Designing a minibinder against a Curtobacterium Lsr2 family protein

The target was an Lsr2 family protein from Curtobacterium, possibly a single domain of it.

Target sequence: MAQKVTTHLVDDLTGDTIEDGHGRTITFGFDGAHYEIDLTDDNADALREAFSDYIAAARKVTGRSGRTSTSTSSAPKRGNSEELAKIREWANANGHEVSSRGRISQAVRDAYDAAH

Starting binder: SAEAQRVIRLFENLYFIRRRLEVTAAEIAAAKRRGASEREYERYRRRLQRYARSLDRIEAEARRVRNEKARRKQLRMVRDNRRMIRRLMRRLQ

Backbone model:
């Protein structure tokens, strides 16, 4: 007769015991390193939400066969392009990378406005 | 500068929490319409408690920001986010 042994994962962020079927292991990469973390479903959802705005703004890079040269020109260049360039230059000078065509977040705009 | 970087990150964290609270508010409203279980409500309470602890850390850092305009706005955003958390907690009672 086989005896089931139940072991519980531990949430790596909080130390909480993860009940079977109520958590998962997530892998992610950041800055050229790869990480693995065990999380409750709630904390895994929080992690996914933490990345959501960055993922939406990012350019997805797929394998070696992906060519991204055919991007549609969707960047709005209306009106305040000179002011937006100033904000981007300031953010980059202060260690916050902003692409030349990416949206400038409200956080960056508020920080710029406070400093100017 | 190190202060400018801190100011940007604090605003990013505050806007992130605000978005999370808006999503959570919609989820709680839908859960109440469905007659969701006490177990689901407890998951929302734990999520809101995590944001409250994050706001405590953000407040401590914002109080050390030397730029008065940034500090005042960030502390106002902390208060607004705390008010929203209290409203959502009451809906989970």
């Amino acid at each position: 007769m086989a005896q089931k042994v139940t072991t519980h994962l531990v949430d790596d962020l909080t130390g909480d015991t993860i009940e079977d079927g109520h958590g998962r292991t997530i892998t992610f990469g950041f800055d050229g390193a790869h990480y693995e973390i065990d999380l409750t479903d709630d904390n895994a959802d929080a992690l996914r939400e933490a990345f959501s705005d960055y993922i939406a703004a990012a350019r997805k890079v797929t394998g070696r066969s992906g060519r991204t040269s055919t991007s549609t020109s969707s960047a709005p260049k209306r009106g305040n392009s000179e002011e937006l360039a100033k904000i981007r230059e300031w953010a980059n000078a202060n260690g916050h990378e902003v692409s030349s065509r990416g949206r400038i977040s409200q956080a960056v705009r508020d920080a710029y406005d406070a400093a100017h | 500068s190190a202060e400018a970087q801190r100011v940007i990150r604090l605003f990013e964290n505050l806007y992130f929490i605000r978005r999370r609270l808006e999503v959570t508010a919609a989820e709680i409203a839908a859960a109440k319409r469905r007659g969701a279980s006490e177990r689901e409500y407890e998951r929302y309470r734990r999520r809101l408690q995590r944001y409250a602890r994050s706001l405590d850390r953000i407040e401590a850092e914002a109080r050390r920001v030397r730029n008065e305009k940034a500090r005042r706005k960030q502390l106002r955003m902390v208060r607004d986010n705390r008010r929203m958390i209290r409203r959502l907690m009451r809906r989970l009672q």

All structures and binding effects here are model predictions, and experiments might show otherwise.

The first step, p.Phe16His + p.Lys73Val, reduced predicted binding. The binder's Phe16 had only grazed target Glu49, but its Lys73 had formed a salt bridge with target Asp110, which valine cannot make. That may have mattered, though the variant could not be placed reliably. The starting binder remained the working design.

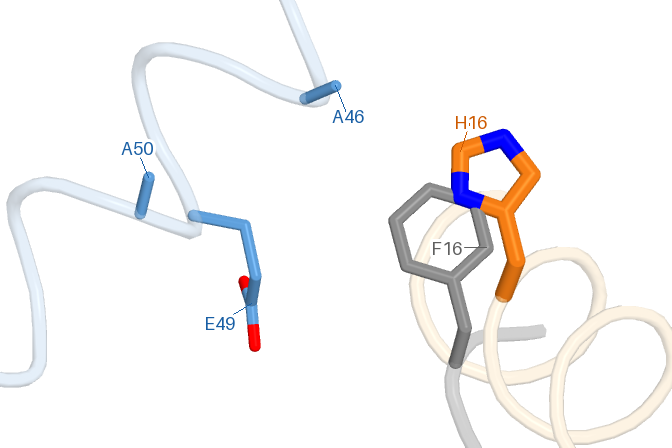
The p.Phe16His site near target Ala46, Glu49 and Ala50, with the old side chain gray, the new one orange and target residues blue. In every panel, a dashed line is a polar contact in that particular model; the description keeps to bonds found in a majority of the models.

With p.Phe11Tyr + p.Glu12Leu + p.Asn67Glu, the modelled interface deteriorated. Phe11 had rested against target Ala107, Asp110 and Ala111, Glu12 had hydrogen-bonded to target His96, and Asn67 to the backbone of target Ala114. Leucine cannot keep the His96 bond, but no dependable pose emerged to show which substitution was responsible.

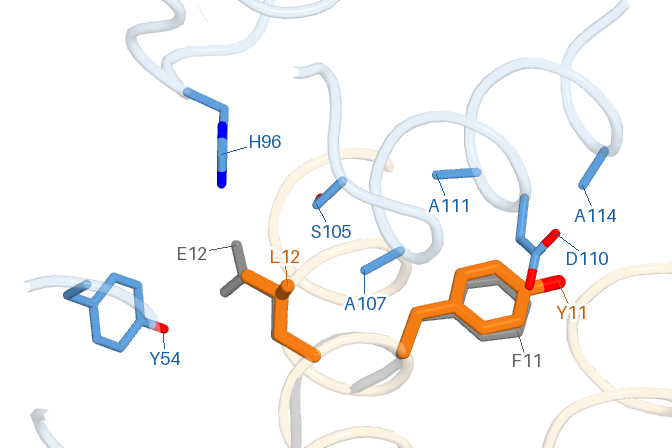
The substitutions p.Glu12Leu and p.Phe11Tyr, overlaid on the earlier pose near target His96, Ala107, Asp110 and Ala111.

Predicted binding was essentially unchanged by p.Arg6Met + p.Asn67Ser, which was not kept. Position 6 had no lasting target contact with either residue. The binder shifted, and Ser67 only brushed target Ala114, suggesting that the loop's hydrogen bond there was dispensable.

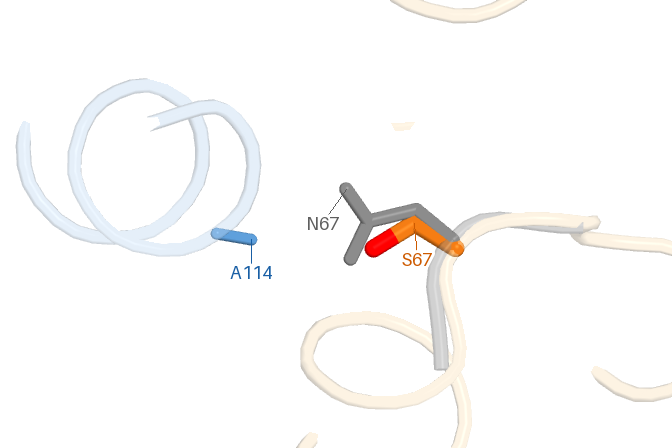
The p.Asn67Ser site beside target Ala114, with the old binder overlaid on the new pose.

The pair p.Arg39Asn + p.Asn67Tyr gave a predicted loss. Arg39 had made no persistent target contact, while tyrosine put a large ring where Asn67 had met target Ala114. The ring may have fitted poorly, but the variant's placement was too uncertain to tell.

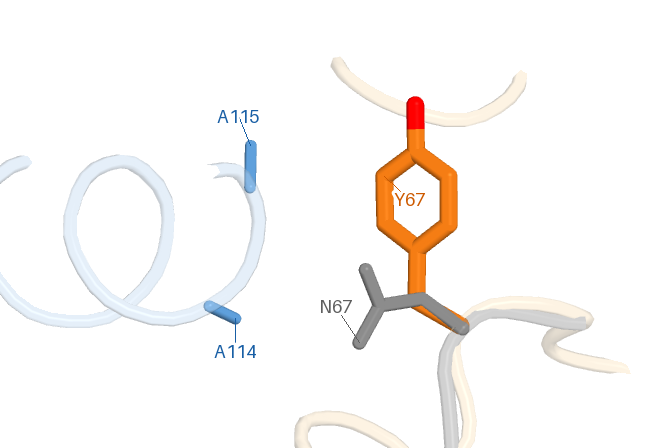
The p.Asn67Tyr variant overlaid on the earlier pose, near target Ala114 and Ala115.

After p.Arg19Asp + p.Arg43Tyr, predicted binding stayed about level. The binder adopted a different pose, in which Asp19, at a previously unengaged position, lay against target Ser65. Tyr43 lost the contact that arginine had made with target Asp42. The working design was retained.

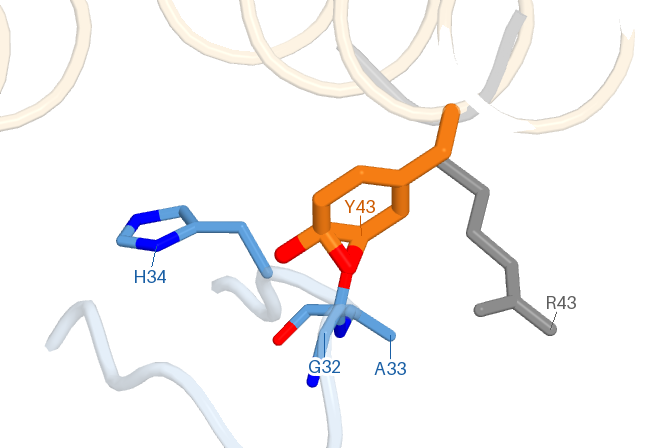
The p.Arg43Tyr site near target Gly32, Ala33 and His34, with the old binder overlaid on the new pose.

The substitutions p.Phe16Arg + p.Arg20Lys were expected to hurt binding. On the binder's first helix, Phe16 and Arg20 had lightly touched target Glu49 and Asp45, respectively. Positive side chains might seem suited to those acids, yet no convincing pose resulted, and such faint contacts did not explain the loss.

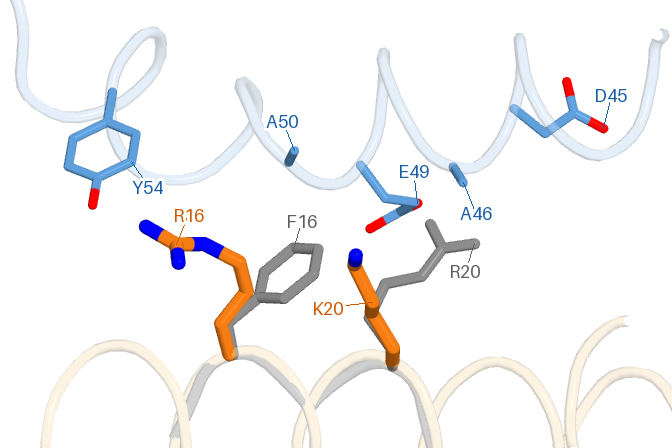
The substitutions p.Phe16Arg and p.Arg20Lys, overlaid on the earlier pose near target Asp45, Ala46 and Glu49.

Predicted binding also fell with p.Arg20Ile + p.Asn67Phe. Hydrophobic side chains replaced a charge near target Asp45 and the amide that had bonded to target Ala114. The binding position became uncertain, and either change could have contributed.

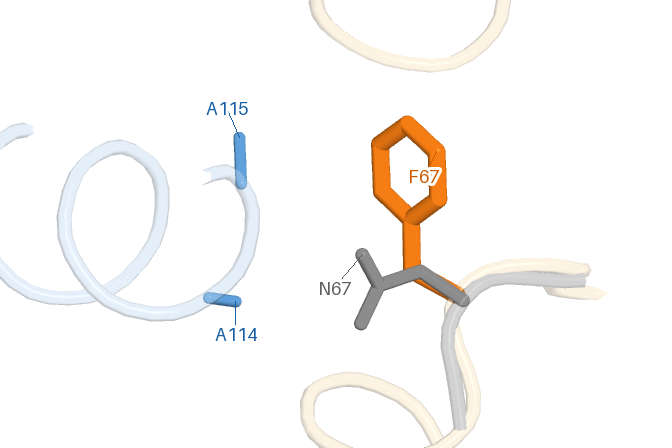
The p.Asn67Phe variant overlaid on the earlier pose, near target Ala114 and Ala115.

The modelled interface deteriorated with p.Val7Thr + p.Lys73Gln, leaving no trustworthy pose. Threonine added polarity where Val7 had lain against target Ala111, and glutamine removed the charge paired with target Asp110. Both neutral replacements of Lys73 thus accompanied losses, consistent with a useful salt bridge, although neither was tested alone.

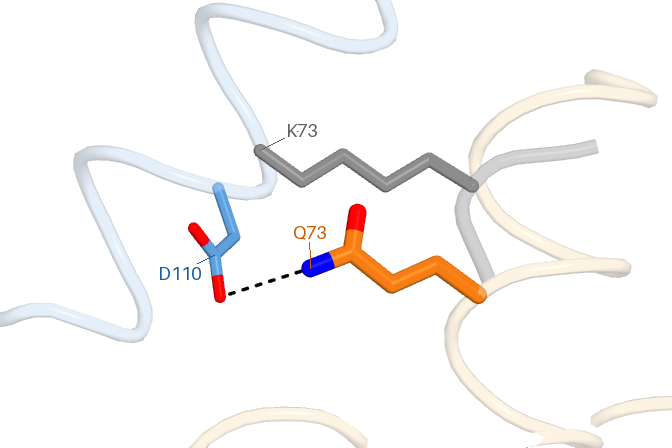
The p.Lys73Gln site beside target Asp110.

The combination p.Arg9Asn + p.Phe16Tyr + p.Ser54His improved predicted binding and became the working design. Arg9 had been unengaged, whereas Asn9 hydrogen-bonded to the backbone of target Ile55 and Ala56. Tyr16 lay against target Arg48 and bonded to target Arg24 and Asp45, a pairing suited to a hydroxyl that can both accept and donate. His54 made only a slight new contact with target Ser52. Elsewhere, the binder's Gln5 bonded to the backbone of target Ala57 and Ala58, and its Glu12 formed a salt bridge with target Lys60. The gain probably reflected this broader polar network.

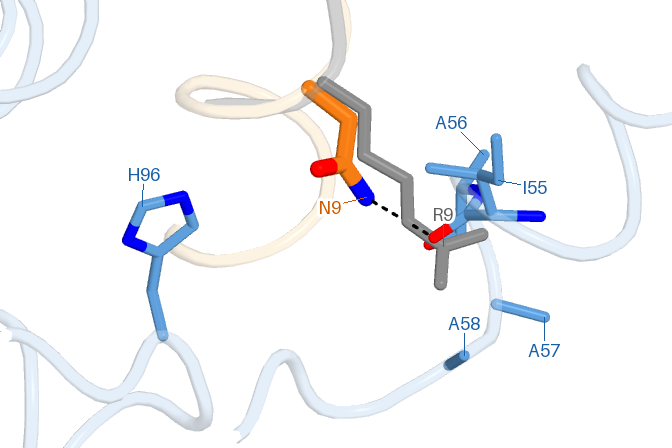
The p.Arg9Asn site near target Ile55, Ala56, Ala57, Ala58 and His96, with the old binder overlaid on the new pose.

A predicted loss followed p.Asn13Asp + p.Tyr16Phe + p.Arg43Lys. Asp13 lost asparagine's hydrogen bond to target Arg48, despite its complementary charge. Phe16 still rested on Arg48 but could not bond to target Arg24 or Asp45, while Lys43 merely skimmed target Asp42. The binder's Arg50 gained a bond to the Asp42 backbone, and its Gln5 lost the one to target Ala57. The result supported a role for the tyrosine hydroxyl without isolating it.

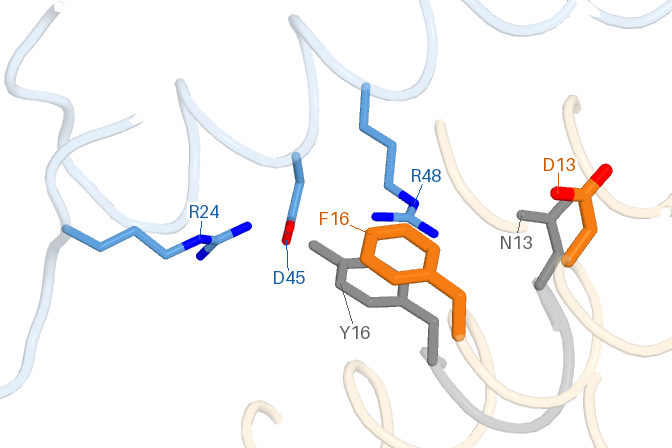
The substitutions p.Tyr16Phe and p.Asn13Asp near target Arg24, Asp45 and Arg48.

Predicted binding was reduced by p.Asn9Tyr + p.Arg20Tyr, and the binder settled into another pose. Tyr9 lost the backbone bonds to target Ile55 and Ala56. Arg20, though close to the like charge of target Arg24, had formed salt bridges with target Asp41 and Asp45; Tyr20 only grazed target Phe28 and His34. Removing these polar anchors plausibly unsettled the first helix.

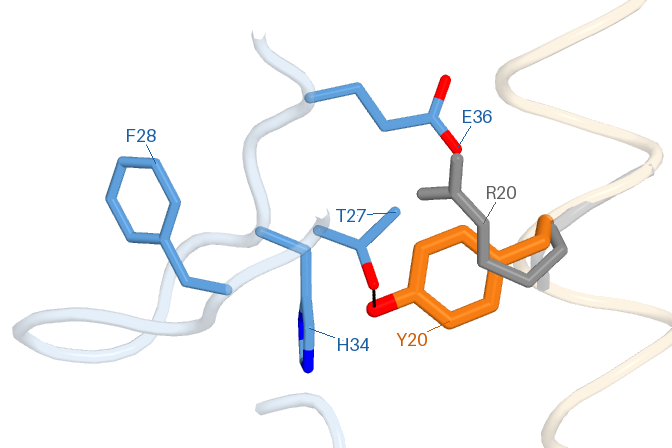
The p.Arg20Tyr site near target Thr27, Phe28, His34 and Glu36, with the old binder overlaid on the new pose.

The step p.Gln49Arg + p.Glu61Asn produced a large predicted gain and was carried forward. Both positions lay on the binder's second helix, and neither had held a steady target contact. Arg49 still had none, but Asn61 hydrogen-bonded to target Asp53 and nestled against target Ala56, as did the binder's Leu10 at Ala56. An unfavorable approach between binder Glu27 and target Asp41 disappeared, along with Gln5's bond to target Ala57. Replacing an acid with an amide near Asp53 probably helped, though the added positive charge may also have suited this acidic face.

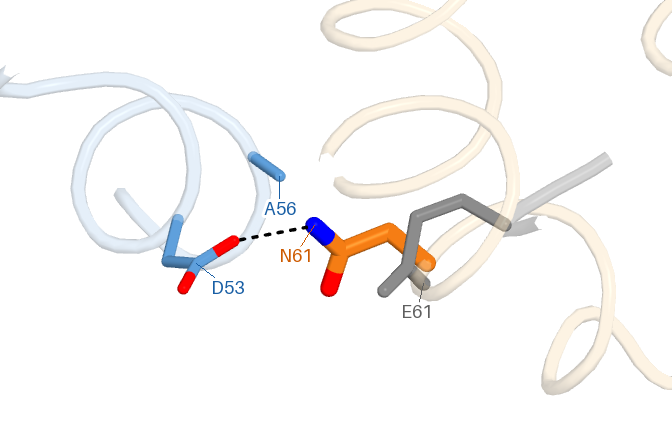
The p.Glu61Asn site beside target Asp53 and Ala56.

The modelled interface improved with p.Asn9Gln + p.Asn13Gln, giving a new working design. Each amide gained a methylene of reach. Gln9 kept backbone bonds to target Ile55 and Ala58 and exchanged the bond to target Ala56 for one to target His96. Gln13 moved from target Arg48 to bond with both the side chain and backbone of target Ser52. The binder's Gln5 added backbone bonds to target Lys60 and Asn94, and its Arg57 met target Asp53. These gains apparently outweighed the loss of Glu12's salt bridge to Lys60 and His54's bond to Ser52.

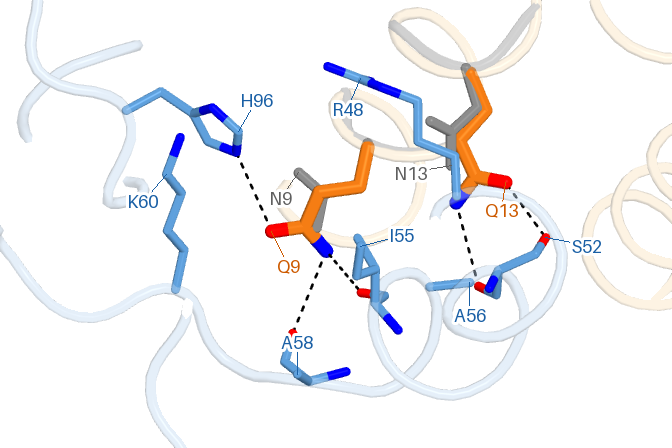
The substitutions p.Asn9Gln and p.Asn13Gln among target Arg48, Ser52, Ile55, Ala56, Ala58, Lys60 and His96.

With p.Gln13Met + p.His54Arg, predicted binding dropped sharply. Met13 lay against target Ser52 and Ala56 but lacked glutamine's hydrogen bonds. Arg54 kept histidine's contacts with target Arg48 and Glu49 and added Ser52, while placing a positive charge beside Arg48. The binder's Gln9 also lost its bonds to target Ile55 and His96. Extra packing seemed a poor substitute for the polar network.

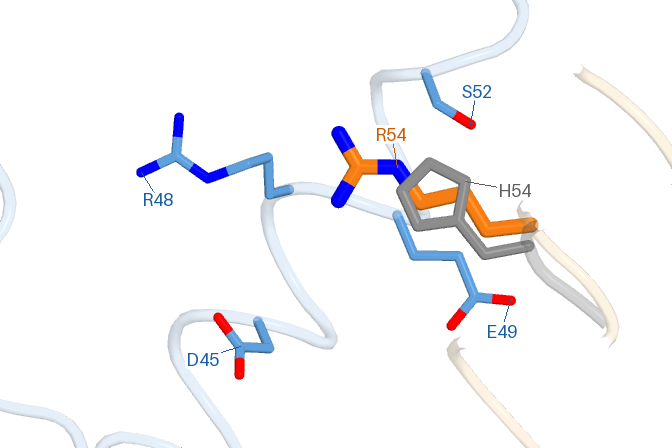
The p.His54Arg site near target Asp45, Arg48, Glu49 and Ser52.

A large predicted loss came with p.Glu12Lys + p.Asn67Gln + p.Lys69Tyr. Lys12 gave up the hydrogen bond to target His96 and approached the like charge of target Lys60. Gln67 and Tyr69 both touched target Ala114 but lost their predecessors' backbone bonds, to Ala114 and Asp113 respectively. The binder's His54 regained its bond to target Ser52, but Gln9 lost those to target Ile55 and Ala58, and Leu10 left target Ala56. Charge reversal at position 12 was a likely contributor.

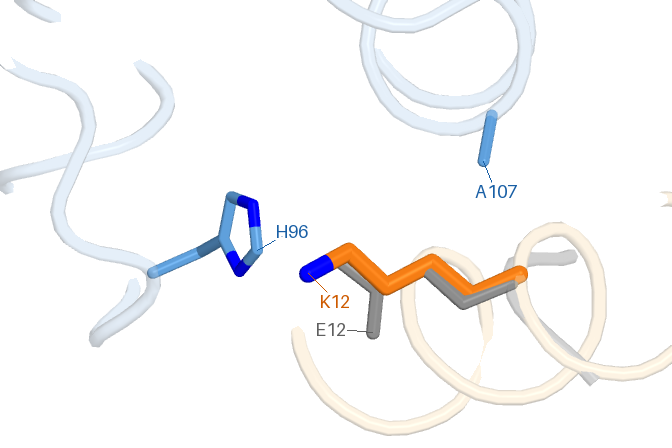
The p.Glu12Lys site beside target His96 and Ala107.

The pair p.Glu12Asp + p.Arg50Gln was expected to hurt binding greatly. Asp12 kept the negative charge but, probably being too short, lost the bond to target His96, from which the binder's Gln9 also separated. Gln50 stayed against target Asp45 and Ala46 but lost arginine's salt bridge to target Glu49. Either loss could have driven the result.

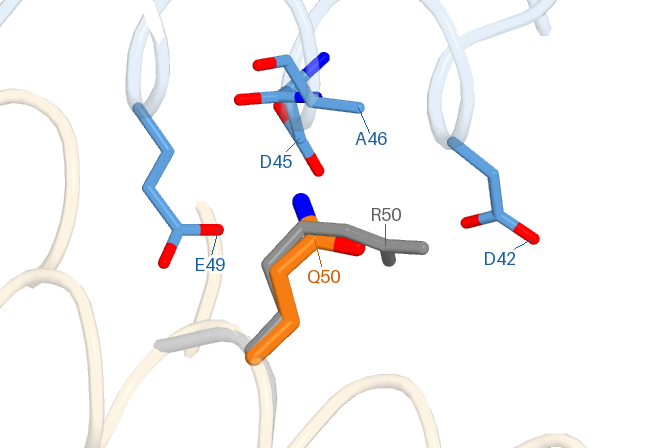
The p.Arg50Gln site near target Asp42, Asp45, Ala46 and Glu49.

The best design overall carried p.Arg9Gln + p.Asn13Gln + p.Phe16Tyr + p.Gln49Arg + p.Ser54His + p.Glu61Asn. Its predicted binding was much improved over the start, with a confidently modelled interface.

Final binder: SAEAQRVIQLFEQLYYIRRRLEVTAAEIAAAKRRGASEREYERYRRRLRRYARHLDRIEANARRVRNEKARRKQLRMVRDNRRMIRRLMRRLQ

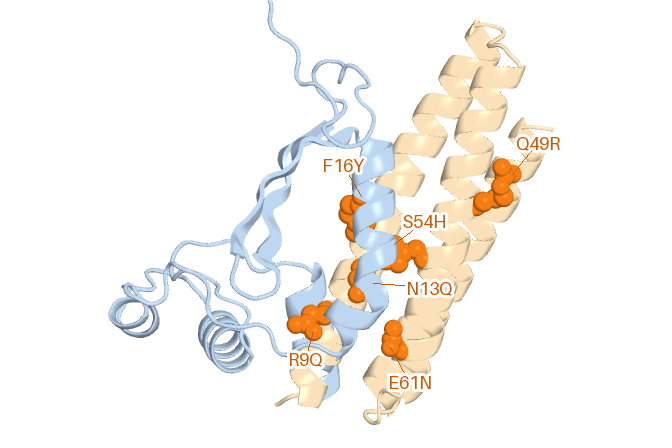
The whole final complex, with the target pale blue, the binder pale orange and side chains that differ from the start as orange spheres.

For this target, the predictions favored a first helix with nonpolar Ala4, Val7, Ile8 and Phe11 over the target's Trp90, Ala107 and Ala111 patch, and Tyr15 bonding to target Asp110. Beside these, they favored glutamine at binder position 9 for the exposed Ile55 and Ala58 backbone, glutamate at 12 for His96, glutamine at 13 for Ser52, and tyrosine at 16 for Arg24 and Asp45. The target's acidic helix, from Asp42 to Asp53, was met by binder arginines at 20, 43, 47, 50, 53 and 57 and a neutral amide at 61, while Lys73 paired with target Asp110.

The predictions argued against shortening Glu12 or changing its charge, neutralizing Arg50 or Lys73, replacing Arg20, enlarging Asn67, and trading the amides at 9 and 13 for aromatic, hydrophobic or acidic side chains. Because every step combined substitutions, these preferences remained inferences about individual positions.